The target is a bacterial gamma-glutamylcyclotransferase.

Target sequence: MYRYFAYGSVLSLRHLAEWAAEHGVDARVFAQGTPAILRGYELSFDVESKFWGGRVANLREREGGAVHGVLFEIPEEAKEAVSRKEGVATGLSQEIGVAVEVAGKPPIAAHAFVARPERRGAPGAPSARLMGYLIEGARERGLPQAWIEELSRHAASAAPAQAPAGSALKLGLKR

Starting minibinder: VRLTQEQVIAEYRRRLEAVRAAGAGDLKLLAQSFAIAAAVVQEFQEANPDDQDGADELHFRFFGR

Here is the predicted structure of the unmutated complex.
Amino acid sequence: MYRYFAYGSVLSLRHLAEWAAEHGVDARVFAQGTPAILRGYELSFDVESKFWGGRVANLREREGGAVHGVLFEIPEEAKEAVSRKEGVATGLSQEIGVAVEVAGKPPIAAHAFVARPERRGAPGAPSARLMGYLIEGARERGLPQAWIEELSRHAASAAPAQAPAGSALKLGLKR
Amino acid sequence: VRLTQEQVIAEYRRRLEAVRAAGAGDLKLLAQSFAIAAAVVQEFQEANPDDQDGADELHFRFFGR
């Protein structure tokens, strides 16, 4: 049993269904999970993605911070698949050991993933499309309303959900 | 010779279809799709060592991270 703490688009059942259909696969291994809290961290938006049209979710250490997400119990035979999905082998991410809180239980040791330092850039506006999935996923997974409101504040600063290359190029902006 | 994003996406789909046609089970097919996606991103990295941004974009596309 491999314990995987996730805080990104995998929380969204709609995103999982769309991804599974596009790739002709079954993503039911991520269908069920337990709400969990990672303390000592906050969401950071310091990895840019043209595919997402903005910055994607990452973690940064923050004293007194908390990130809500989902704890998945992954079969051992799928552990490597999770590592590949998170981009360890391709140099995007690194695995970290964390302790997560689940209601009514002692802290649980789990694995989470963060972007490698060399992939982090300046913080900036999150992808509006990604934030939509995070908010939907937070509702679907039963994460607290206060967390959904925090995600909504990040979404209010998000880049518009239009063709981002056209907008940036029209203004002549670099980056 | 460098690889383009389009060539890598096409190769991913070709390899995945071959695995699906072989009748892999649900969890095995998911694990194989992730293995294929990681492999073709690594092939892009090897062919285009100066284009890590391109490799990251393929990763985001294949895995929806």

Every structure and change in binding described here is a computed prediction, not a measurement.

## Mutant 1

What does R61Y, in the binder's helix 3, do to the starting design?

Prediction: It ranks worse, so the start remains the running best. Tyrosine keeps arginine's packing against target F51 and also reaches target L171 and L173. These added contacts do not explain the decline.

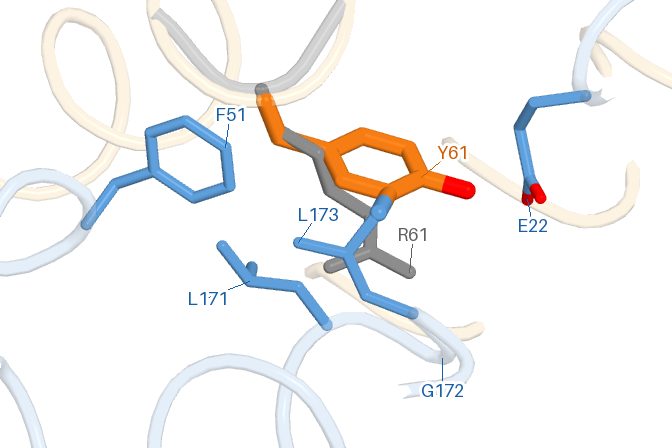
R61Y, with the old side chain in gray, the new in orange, and target residues including F51, L171 and L173 in blue. These views use one predicted model apiece and draw its polar contacts as dashes; some don't hold up in repeat predictions, and the text doesn't count them.

## Mutant 2

How does the binder respond to A38V in helix 2?

Prediction: Predicted binding is about the same, and alanine stays. Both residues rest against target R84. The larger valine also touches target T90, but binder Q45 stops packing there, so the changes may offset each other.

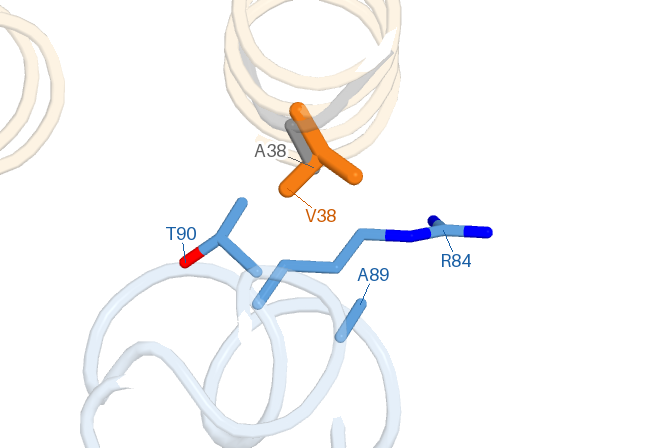
A38V beside target R84, A89 and T90.

## Mutant 3

What happens when F63K exchanges a ring for a charged side chain in helix 3?

Prediction: The mutant is predicted to bind more tightly and becomes the running best. Phenylalanine lies against target R84 and K85. Lysine keeps the K85 contact and hydrogen-bonds to the R84 backbone. Offering a hydrogen-bond donor here may outweigh placing a positive charge near two others.

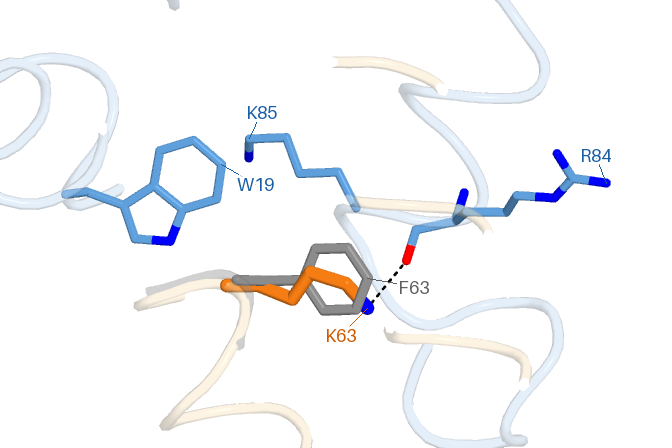
F63K with target W19, R84 and K85.

## Mutant 4

Does reversing the charge of the binder's last residue, with R65D, matter?

Prediction: The ranking hardly moves, and arginine is retained. It forms a salt bridge with target E86 and hydrogen bonds with target Y7, S9 and F113. Aspartate instead settles against target G8 and S9, hydrogen-bonding to the latter. One polar arrangement seems to substitute for another.

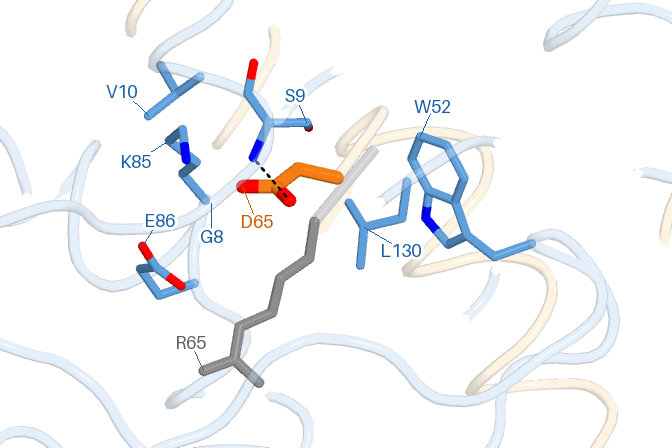
R65D near target G8, S9 and E86.

## Mutant 5

How do D26Y and L29Q fare together in helix 2?

Prediction: Predicted binding is essentially unchanged, and neither is kept. Tyrosine removes a like-charge pairing with target D26 but gives up the salt bridge to target R28, and packs against both. Glutamine only grazes target V25, where leucine made a nonpolar contact. Gains and losses may cancel.

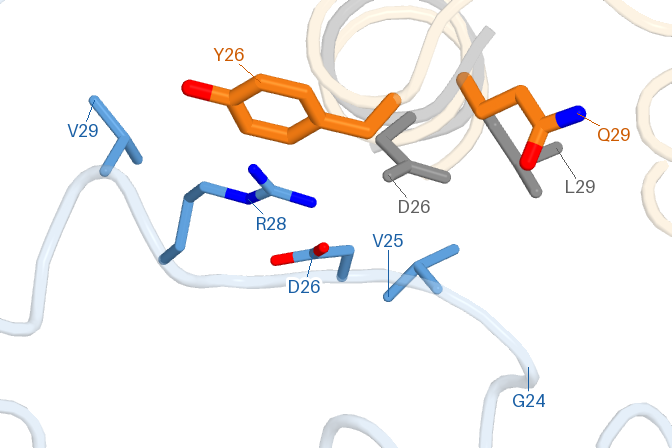
D26Y and L29Q with target V25, D26 and R28.

## Mutant 6

What follows from enlarging a helix 2 side chain with A31L?

Prediction: It ranks about level with the running best and is set aside. Alanine scarcely reaches target A81, whereas leucine packs against target A78 and A81. Losses elsewhere, including the salt bridge from binder D26 to target R28, may absorb any benefit.

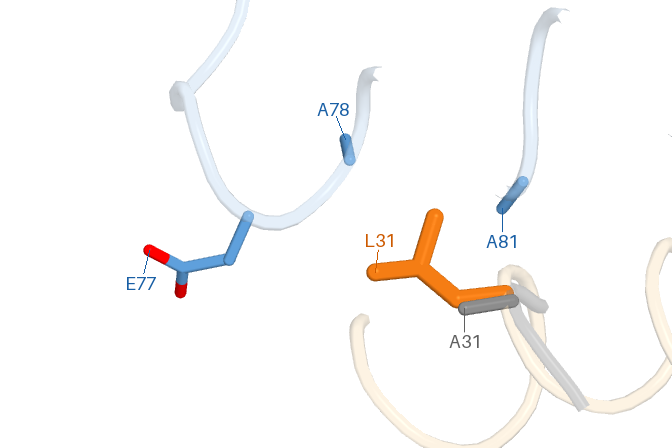
A31L beside target E77, A78 and A81.

## Mutant 7

What is the effect of pairing L29W with A31M in helix 2?

Prediction: Predicted binding is reduced, and both are dropped. Tryptophan keeps leucine's contact with target V25 and hydrogen-bonds to the target G24 backbone, while methionine spans target E77, A78 and A81. However, binder R20 loses its hydrogen bonds to the backbone of target H23 and G24. Tryptophan may displace it, though neither replacement is tested alone.

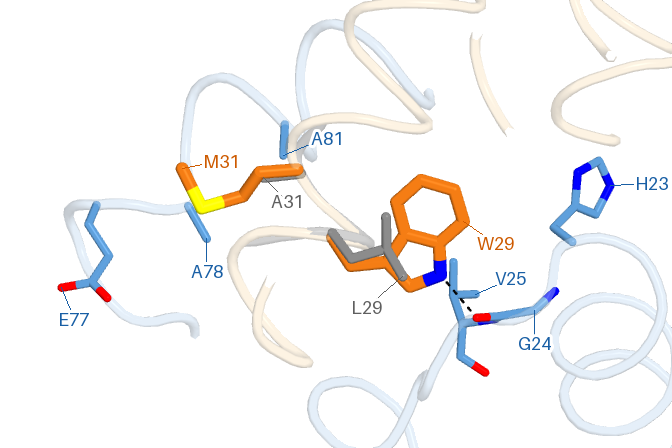
L29W and A31M with target G24, V25, E77, A78 and A81.

## Mutant 8

Where does A35I in helix 2, combined with F62L in helix 3, leave the design?

Prediction: It ranks better, and both replacements join K63 in the running best. Packing at binder position 35 shifts from target R84 to A81, a plausible nonpolar partner for isoleucine. Position 62 keeps its backbone hydrogen bond to target W19, and binder L27 and L30 gain contacts with target P75 and A27, respectively. The credit cannot be divided between the replacements.

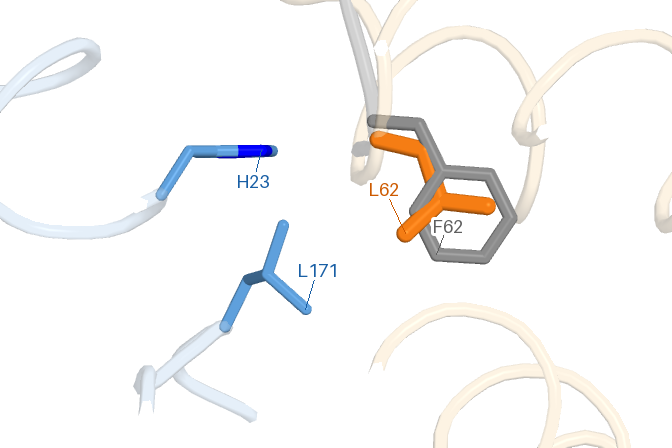
F62L near target H23 and L171.

## Mutant 9

How does K63T, a shorter and uncharged side chain in helix 3, compare?

Prediction: Predicted binding is improved, making this the running best. Lysine hydrogen-bonds to the backbone of target R84. Threonine instead bonds to target K85 through both its hydroxyl and its backbone, while still packing there. A compact, neutral donor probably suits this positively charged patch better.

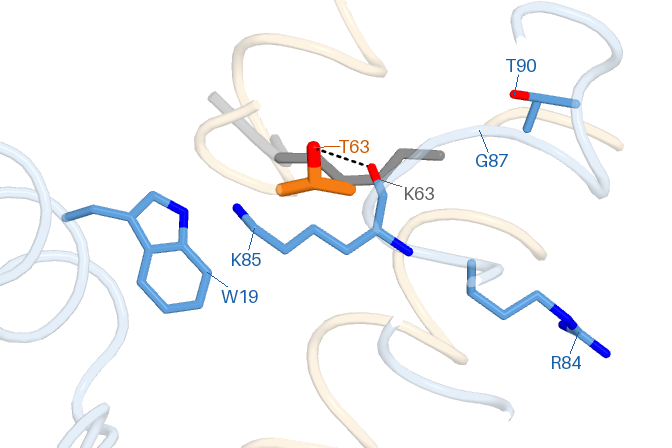
K63T with target W19, R84 and K85.

## Mutant 10

Does adding a hydroxyl with F34Y, in helix 2, alter the ranking?

Prediction: Not appreciably, so phenylalanine stays. Both rings sit among target W19, F30, A81 and K85. The hydroxyl gains no hydrogen bond to the target, suggesting that the ring does the work.

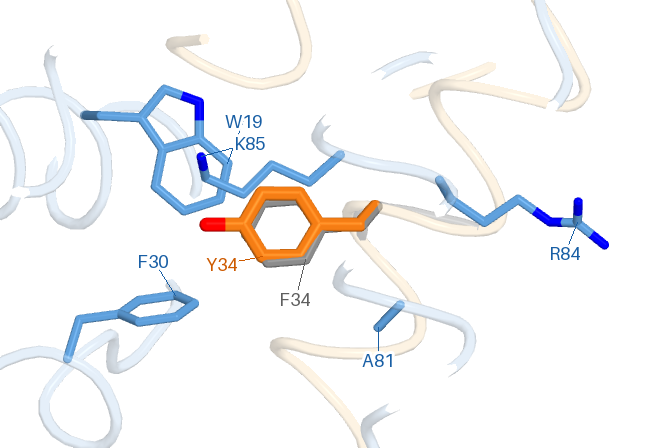
F34Y among target W19, F30, A81 and K85.

## Mutant 11

What comes of L62H in helix 3?

Prediction: This mutant is predicted to bind more weakly, and leucine is kept. The backbone hydrogen bond to target W19 survives, so direct contacts offer no explanation. The cost may be indirect: binder D53 loses its salt bridge to target K50, and binder H59 its hydrogen bond to target T90.

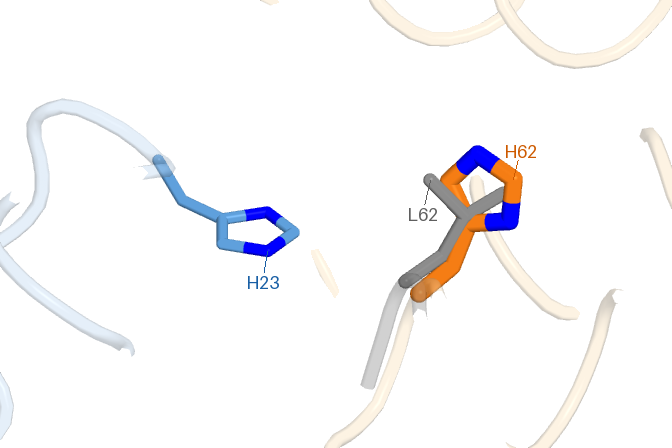
L62H beside target H23.

## Mutant 12

What if Q45T shortens a polar side chain in helix 2?

Prediction: Predicted binding barely changes, and the running best stands. Glutamine touches target T90 and hydrogen-bonds to its backbone, while threonine makes no lasting target contact. That bond appears dispensable, perhaps because water can replace it.

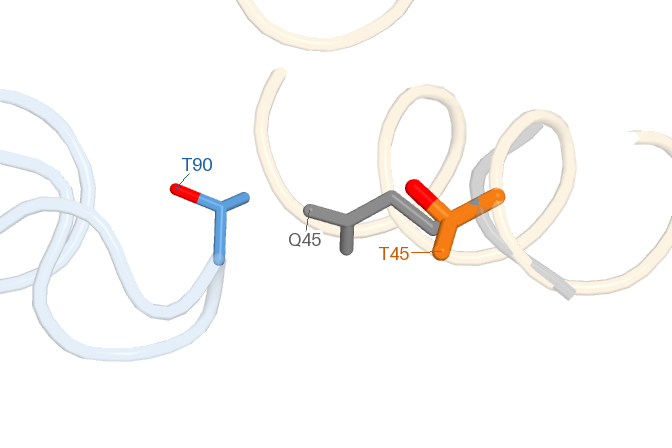
Q45T near target T90.

## Mutant 13

How does R65S in the binder's tail fare?

Prediction: It ranks about the same and is not carried forward. Arginine's salt bridge to target E86 and its contacts with target L92 and S93 disappear. Serine keeps a backbone hydrogen bond to target W52 and bonds to target K85, again suggesting an adaptable tail.

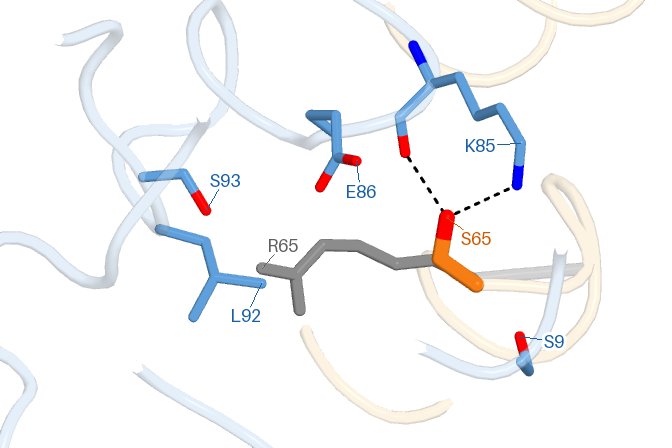
R65S with target K85, E86, L92 and S93.

## Mutant 14

What results from R20I in helix 1 together with G64N in the tail?

Prediction: The pair ranks worse and is discarded. Isoleucine touches target R175 but cannot supply arginine's hydrogen bonds to the backbone of target H23 and G24. Asparagine, like glycine, bonds to target S9 and H15, and it adds packing against target H15, W19 and F51. Losing either the arginine bonds or glycine's flexibility could be responsible.

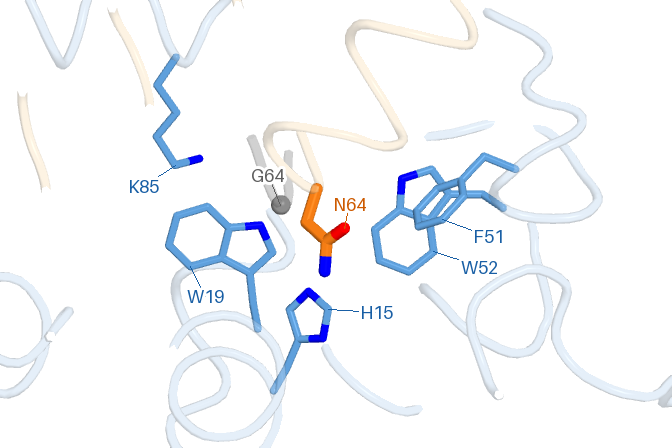
G64N among target H15, W19 and F51.

## Mutant 15

How does the binder respond to F34P in helix 2?

Prediction: It is predicted to bind far more weakly, so phenylalanine remains. Proline touches target A81, R84 and K85 but loses the aromatic contacts with target W19 and F30. Lacking a backbone amide hydrogen, it probably also distorts the helix, consistent with neighboring binder I35 leaving target A81.

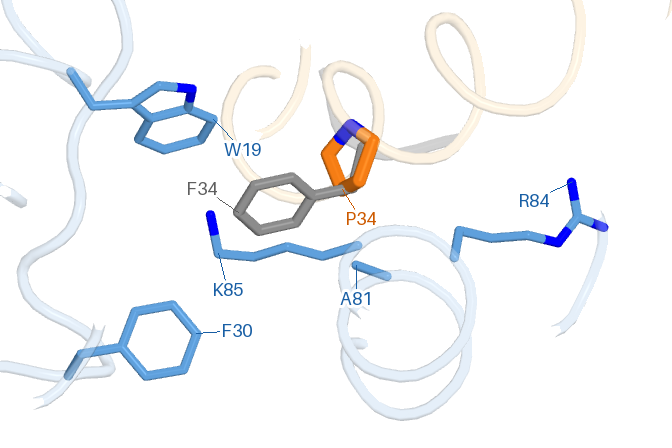
F34P with target W19, F30, A81, R84 and K85.

## Mutant 16

What do two charge-preserving replacements, D56E in helix 3 and R65K in the tail, do together?

Prediction: Predicted binding is roughly unchanged, and neither is adopted. Glutamate maintains the salt bridge to target R119 and adds hydrogen bonds to target S49 and K50. Lysine maintains the bridge to target E86. Preserving both charge pairs may explain the similar rank.

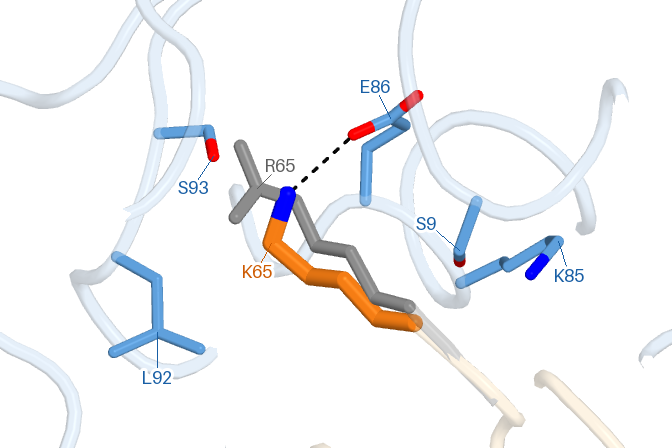
R65K near target S9, E86 and L92.

## Mutant 17

What happens with E57F and T63I, both in helix 3?

Prediction: The mutant ranks worse, leaving the running best in place. Phenylalanine keeps glutamate's contact with target F51 and adds target K50. Isoleucine still rests on target K85 and gains a backbone hydrogen bond to target W19, but threonine's bonds to K85 vanish. This fits a preference for a donor at position 63, although E57F may contribute.

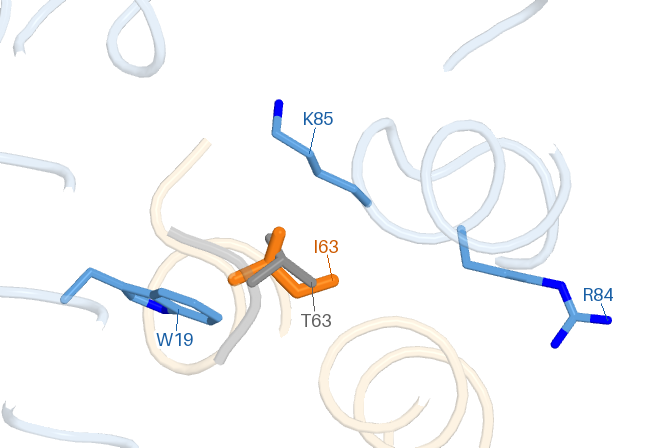
T63I beside target W19, R84 and K85.

## What the predictions favor

The overall best is mutant 9, which carries A35I, F62L and F63T relative to the start. It ranks far better than the starting design, and its interface is predicted with confidence.

Final sequence: VRLTQEQVIAEYRRRLEAVRAAGAGDLKLLAQSFIIAAAVVQEFQEANPDDQDGADELHFRLTGR

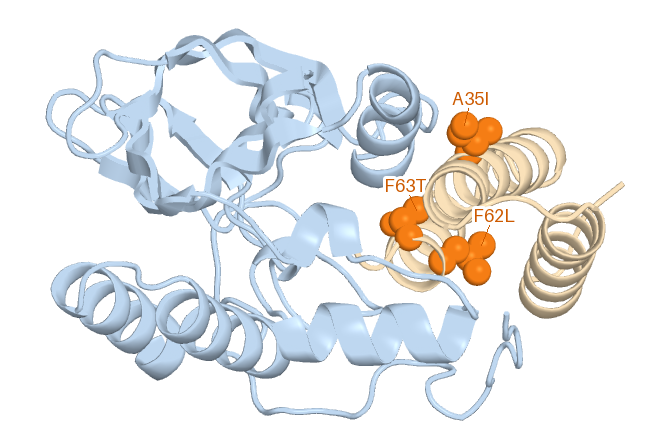
The final complex, with the target in pale blue, the binder in pale orange, and side chains that differ from the start as orange spheres.

The predictions favor a nonpolar face on binder helix 2, centered on an aromatic ring at position 34, either phenylalanine or tyrosine, against target W19, F30, A81 and K85. Binder L30 and I35 flank it. On helix 3, binder F60 sits among target F51, W52, V56 and L92, though its importance, like that of L30, is untested.

At binder position 63, they favor a small, neutral hydrogen-bonding side chain facing target K85. Leucine ranks above histidine at 62, and arginine above tyrosine at 61. Binder R20 seems worth keeping, since both double mutants that lose its bonds to the target backbone rank worse. Binder positions 45 and 65 tolerate other polar residues, and extra bulk at 31 or 38 brings no clear gain.

Above all, the predictions argue against proline at binder position 34. They also disfavor L29W with A31M, R20I with G64N, and E57F with T63I, each of which adds packing while giving up existing hydrogen bonds.